# Mutating a minibinder against a TrkA family protein

The target is a TrkA family potassium uptake protein from the Terrabacteria group. Its site spans a helical surface, neighbouring strands and nearby loops, which the 92-residue binder meets with two helices. All structures and binding effects here are computed, not measured.

Target sequence: MSQSLYILVVGCGRLGAALANRLSQLGHSVVVVDINEAAFRALSSDFGGFQQVGDAAELSVLRQADIHRADALLAVTGEDTLNLMVAQVARMVFQVSYRYRLADSLWIFVAR

Starting binder sequence: SVDELIEDLIAGFLSALLKSFKEEEKEAEEKGETEEEKKKREEKQEKKIDKGGKDLYKAIKDAEDENISDKEKKKRLKEFKKKLKEFIEKEN

Computed backbone of the complex, before any changes:
């Protein structure tokens, strides 16, 4: 029986918030990052994770979100350029070589 | 809604598969896995997430077909959820 995961969600638009809410309901530790603090209104009232205001293109923001502890990172910003920048930081921090595009603006990175 | 089912599929896939991988890694470490055994396990895990992700991507794209009713989209997504759960459990 595996234990809870630590998951970093970059982007708190409709899809990012929905994924964060659901992953929190499943018992995982979730940190959501968005440059716009108002975006966190999409998180449910019973969301049990953390909210990090900041520009995910800045390494310091991802470090504050403890990216090095993450089991997975979801890049869900709706901006392909930003998702690619976050992807490159995730590759430097994670030893995982896989990224998946599951929707037009969703990238998943898995740590080892 | 259809969107909610899609969101549940994505979150559920991630949760179930990564928890399974984490458990496999813990058990392998406790048994004293060799570097060669670790490489083979990691290759199997990579193939499983790749196939599951590709199947999920296709299921999502099929459910975006505007010529299919929401009732039929929900039916297809629920059937895929069952198949995806079986896929995740099959090689453990």
């Amino acid at each position: 029986m595996s234990q809870s995961l630590y998951i970093l969600v970059v982007g708190c638009g409709r899809l990012g918030a929905a994924l964060a809410n659901r992953l929190s309901q499943l018992g995982h530790s979730v940190v959501v990052v968005d440059i716009n603090e108002a975006a966190f209104r999409a998180l449910s009232s019973d969301f049990g994770g953390f909210q990090q205001v900041g520009d995910a293109a800045e390494l310091s923001v991802l470090r504050q979100a403890d990216i090095h502890r993450a089991d997975a990172l979801l890049a869900v910003t709706g901006e392909d350029t930003l998702n690619l920048m976050v992807a490159q930081v995730a590759r430097m921090v994670f030893q995982v070589s896989y990224r998946y595009r599951l929707a037009d603006s969703l990238w998943i990175f898995v740590a080892r | 809604s259809v969107d909610e089912l899609i969101e549940d599929l994505i979150a559920g896939f991630l949760s179930a598969l990564l928890k399974s991988f984490k458990e496999e890694e813990k058990e392998a470490e406790e048994k004293g896995e060799t570097e060669e055994e670790k490489k083979k396990r990691e290759e199997k895990q990579e193939k499983k997430i790749d196939k599951g992700g590709k199947d999920l991507y296709k299921a999502i794209k099929d459910a975006e077909d505007e010529n299919i009713s929401d009732k039929e989209k929900k039916k297809r997504l629920k059937e895929f959820k069952k198949k995806l759960k079986e896929f995740i459990e099959k090689e453990n």

Each mutant is compared with the parent sequence, the best design up to that point.

## 1. Mutant K22A

K22A is a predicted regression from the parent sequence. Binder Lys22, in helix 1, forms a salt bridge with target Asp71. Alanine cannot supply that charge, which may explain why no reliable complex emerges.

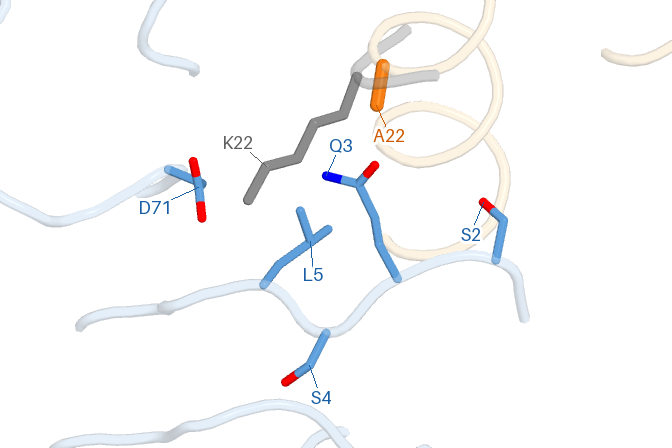
K22A near target Leu5 and Asp71, with the old side chain gray, the new one orange and target residues blue, as in all close-ups. Only one of the repeated predictions is pictured each time, with dashes for its possible hydrogen bonds; some don't hold up in repeat predictions, and the text doesn't count them.

## 2. Mutant E42D

Modelled with the target, E42D seems no different as a binder. The shorter acid in helix 2 keeps the salt bridge to target Arg112, though binder Asp3 stops packing against target Arg14. Glu42 stays.

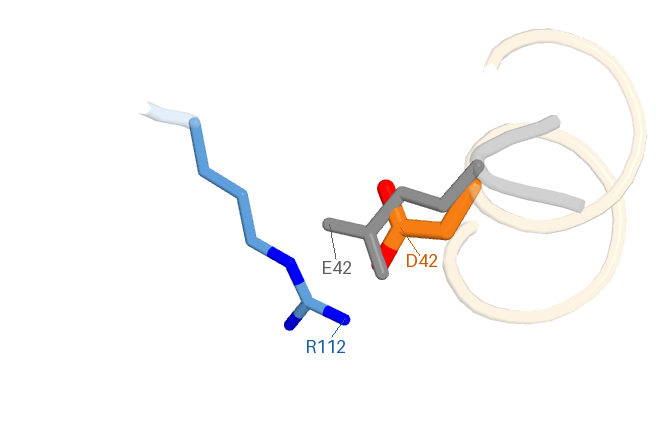
E42D beside target Arg112.

## 3. Mutant A11V

With A11V included, the binder is expected to underperform the parent sequence. Binder Ala11, in helix 1, rests against target Arg22 and Leu23. The mutant has no dependable placement, suggesting too little room for branched valine.

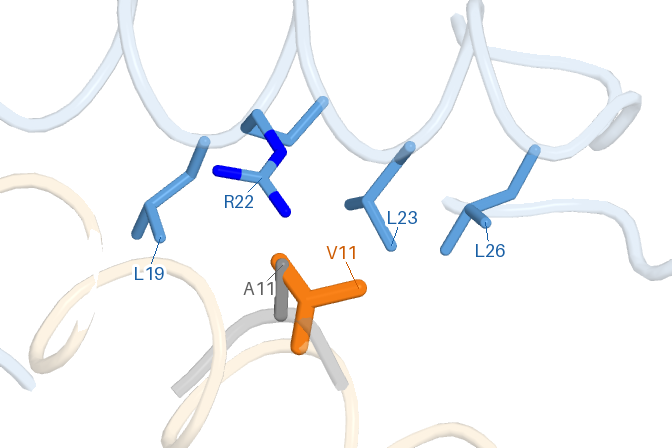
A11V among target Leu19, Arg22, Leu23 and Leu26.

## 4. Mutant L18W

The modelled interface after L18W is far less stable. Binder Leu18, in helix 1, lies against target strand residues Leu5 and Val110. Tryptophan is probably too bulky here, and its binding mode is unresolved.

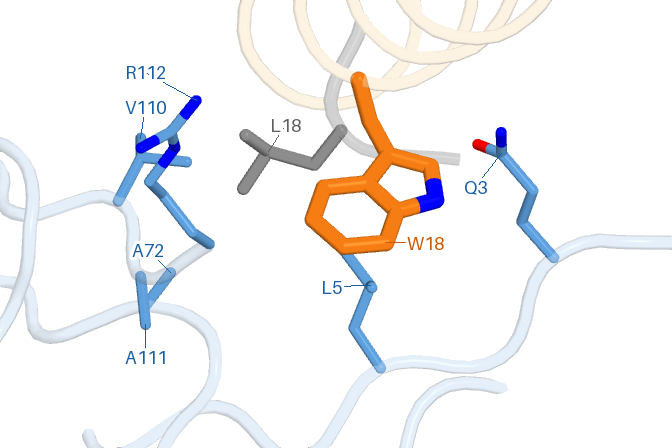
L18W near target Leu5, Ala72 and Val110.

## 5. Mutant E7Q/K22D

E7Q/K22D produces much weaker predicted binding, with no trustworthy complex. In helix 1, Glu7 pairs with target Arg14 and contacts Ala18, while Lys22 pairs with target Asp71. The mutations neutralize one charge and reverse the other, but their shares of the loss cannot be separated.

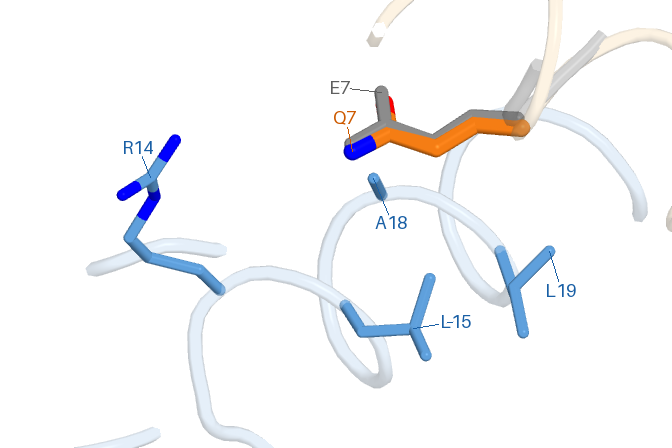
E7Q near target Arg14, Leu15 and Ala18.

## 6. Mutant I10V

Predicted binding strength for I10V is lower than for the parent sequence. Binder Ile10, in helix 1, touches target Leu19 and Leu106. Valine, one carbon smaller, may underfill this hydrophobic patch, though its placement is uncertain.

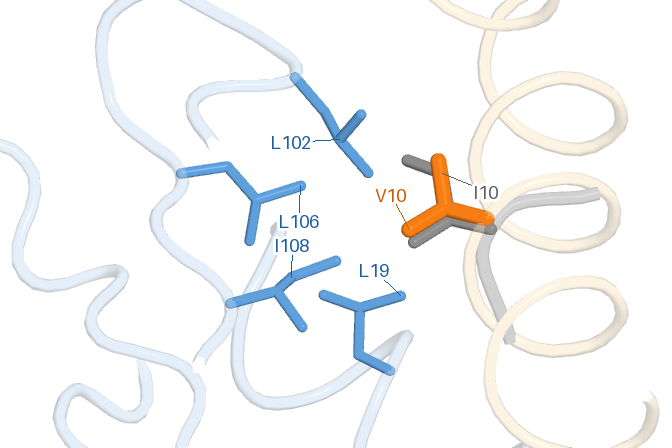
I10V among target Leu19, Leu102, Leu106 and Ile108.

## 7. Mutant D50E/K61P

D50E/K61P is a computed step back, without a reliable pose. In helix 2, Asp50 lies against target Tyr100 and Lys61 grazes target Asp104. Proline could disrupt the helix and the longer acid could fit poorly; neither is tested alone.

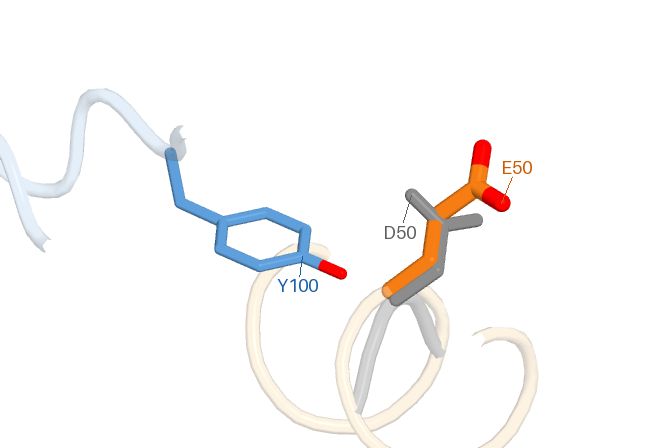
D50E beside target Tyr100, with the mutant overlaid on the earlier design's pose.

## 8. Mutant K19L/F21N

The modelled K19L/F21N mutant seems a stronger binder. In helix 1, Lys19 contacts target Leu5 and His28, whereas the new leucine lies against target Gln3 and Ser4. Binder Lys22 gains a hydrogen bond to the target Ser4 backbone. Position 21 has no lasting target contact before or after, yet neither mutation can be credited alone. Both enter the parent sequence.

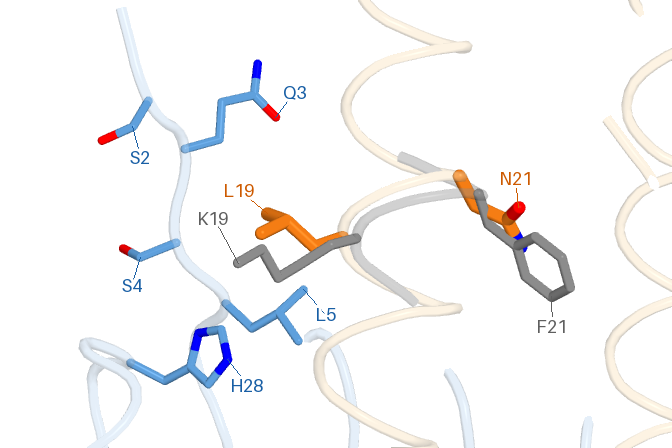
K19L/F21N with target Gln3, Ser4, Leu5 and His28.

## 9. Mutant G53E

Carrying G53E, the binder is expected to fall far behind the parent sequence. Binder Gly53, in helix 2, only brushes target Tyr100 and Leu102. A long, charged side chain probably suits this largely nonpolar spot poorly, and no convincing complex forms.

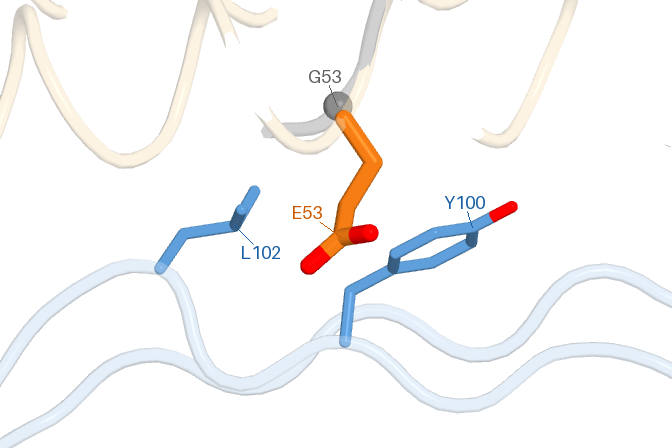
G53E facing target Tyr100 and Leu102.

## 10. Mutant Y57S

The predicted interface after Y57S is more stable. Binder Tyr57, in helix 2, contacts target Arg101 and Leu102; serine contacts Tyr100 and Leu102. Binder Leu19 also gains target His28. Removing the ring may let the helix settle better against the strand. Y57S is carried forward.

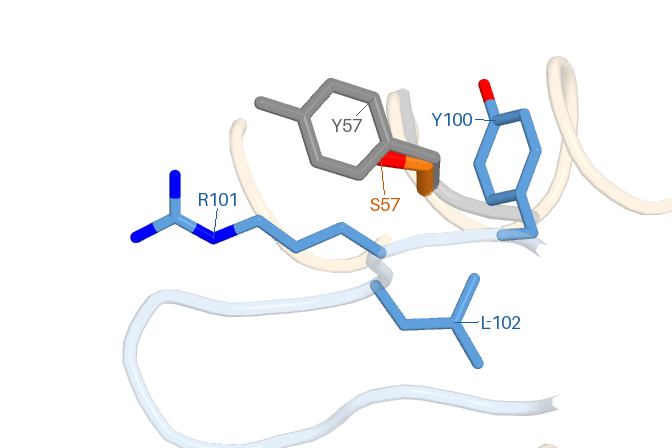
Y57S beside target Tyr100, Arg101 and Leu102.

## 11. Mutant L14F

L14F gives much weaker computed binding. Binder Leu14, in helix 1, meets target Leu74 and Ile108. Phenylalanine keeps Ile108 but trades Leu74 for Leu102, suggesting that the ring cannot sit where leucine does.

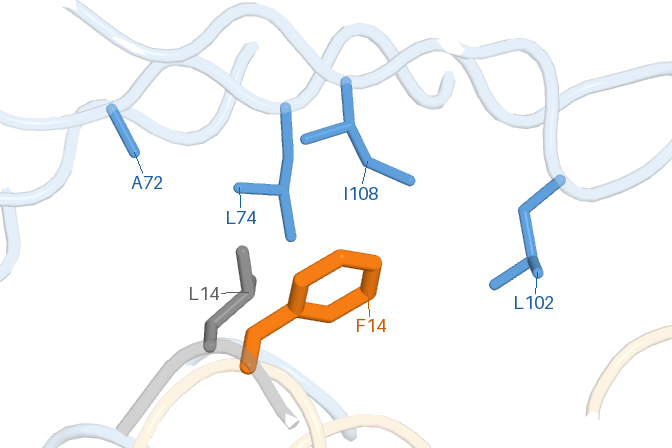
L14F among target Leu74, Leu102 and Ile108.

## 12. Mutant L19D

Predicted affinity for L19D is far below that of the parent sequence. Binder Leu19 covers target Gln3, Ser4, Leu5 and His28, while aspartate only skims this region. Binder Leu14 gains target Leu23, but that apparently cannot offset replacing a nonpolar surface with a short acid.

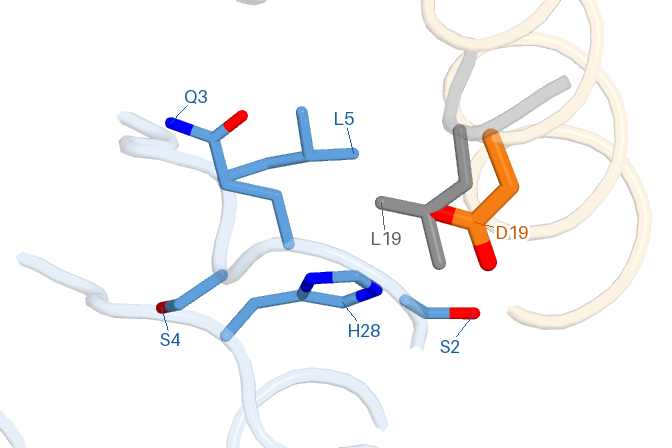
L19D near target Gln3, Ser4, Leu5 and His28.

## 13. Mutant E7F

E7F is a predicted setback. The ring lies against target Arg14, Leu15 and Ala18, and the backbone of binder Ile49 gains a hydrogen bond to target Tyr100. The salt bridge from Glu7 to Arg14 is lost, however, and seems worth more than these additions.

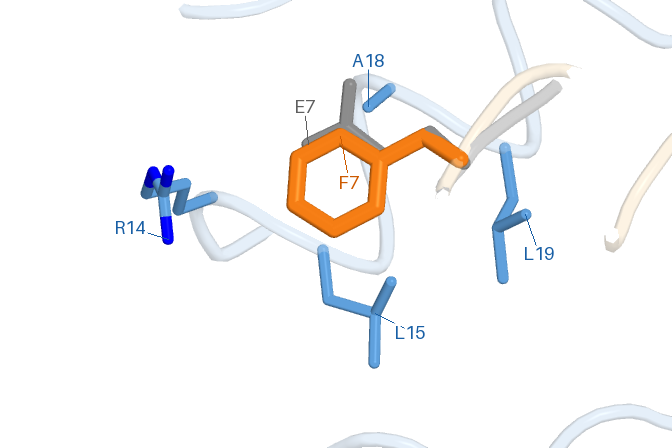
E7F beside target Arg14, Leu15 and Ala18.

## 14. Mutant I60F

In the model, I60F seems a far weaker binder. Binder Ile60, in helix 2, just reaches target Leu102; phenylalanine presses against Leu102, Ala103 and Leu106. Meanwhile binder Ile10, Leu14 and Ser57 lose target Leu106, Ile108 and Leu102, respectively. The ring may wedge the existing interface apart.

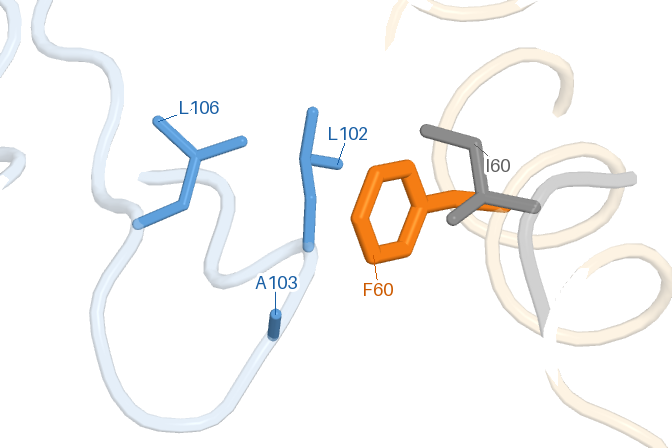
I60F near target Leu102, Ala103 and Leu106.

## 15. Mutant G53A

With G53A, the binder is expected to outbind the parent sequence. Alanine packs against target Tyr100, which glycine only grazes, and binder Lys22 gains packing with target Leu5 and Asp71. A methyl group plausibly fills space that cannot accommodate glutamate, and alanine also favors helices. G53A is kept.

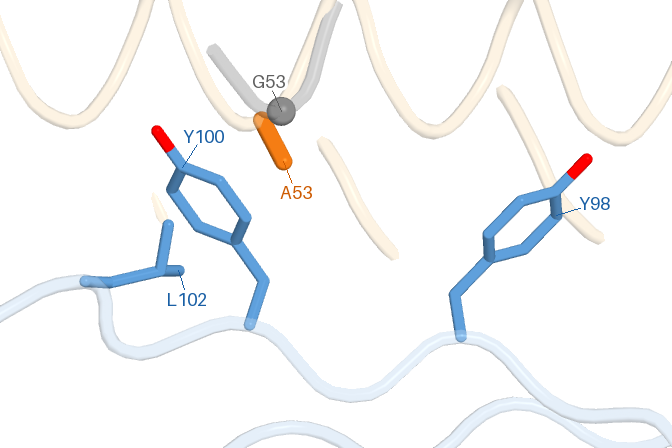
G53A near target Tyr98, Tyr100 and Leu102.

## 16. Mutant Q45K

The computed interface after Q45K is less stable. Binder Gln45, in helix 2, has no persistent target contact. Lysine brushes target Ala111, and binder Lys22 loses target Leu5. These small shifts do not clearly explain the result.

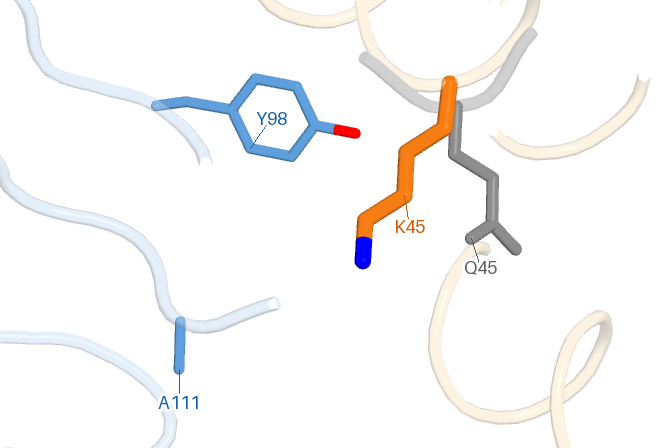
Q45K near target Tyr98 and Ala111.

## 17. Mutant I49F

I49F produces tighter predicted binding. Binder Ile49, in helix 2, contacts target Val110, while phenylalanine also reaches Tyr98 and Ile108. The ring seems to cover available hydrophobic surface on the strands. I49F is retained.

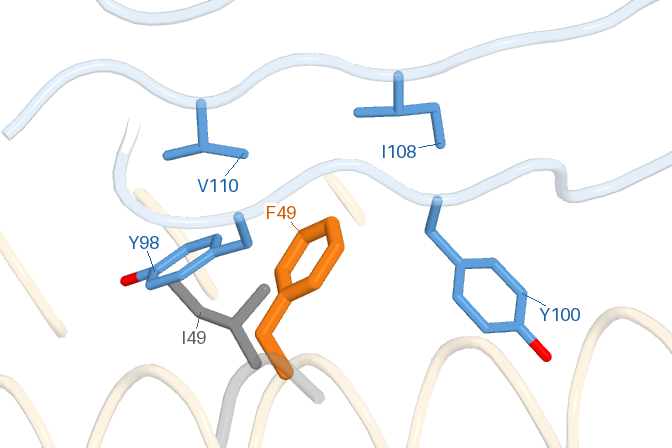
I49F among target Tyr98, Tyr100, Ile108 and Val110.

## Final design

The best design carries K19L/F21N/I49F/G53A/Y57S. It is predicted to bind far better than the starting binder, with a confidently modelled interface.

Final binder sequence: SVDELIEDLIAGFLSALLLSNKEEEKEAEEKGETEEEKKKREEKQEKKFDKGAKDLSKAIKDAEDENISDKEKKKRLKEFKKKLKEFIEKEN

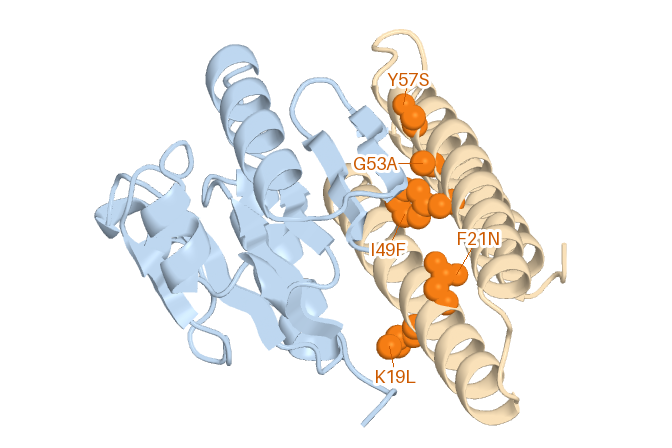
The final complex, with the target pale blue, the binder pale orange and side chains that differ from the start as orange spheres.

## What this target wants

The predictions favor closely fitted nonpolar side chains along binder helix 1: Ile10 against target Leu19, Leu102 and Leu106, Ala11 against Arg22 and Leu23, Leu14 against Leu74 and Ile108, and Leu18 against Leu5 and Val110. Binder Leu19 covers the target's N-terminal segment and His28.

On helix 2, they favor aromatic Phe49 over target Tyr98, Ile108 and Val110, small Ala53 against Tyr100, and Ser57, which hydrogen-bonds to the target Leu102 backbone in the final model.

Complementary charges complete the site. Binder Glu7 pairs with target Arg14, Lys22 with Asp71, and either acid at 42 with Arg112. Salt bridges from binder Asp3, Asp8 and Glu46 also appear but remain untested.

The predictions disfavor extra bulk at binder positions 11, 14, 18 and 60, shrinking Ile10, acids at 19 or 53, lysine at 45, and removing the charge at 7 or 22. A larger side chain appears to help only where it adds contact without displacing what already fits.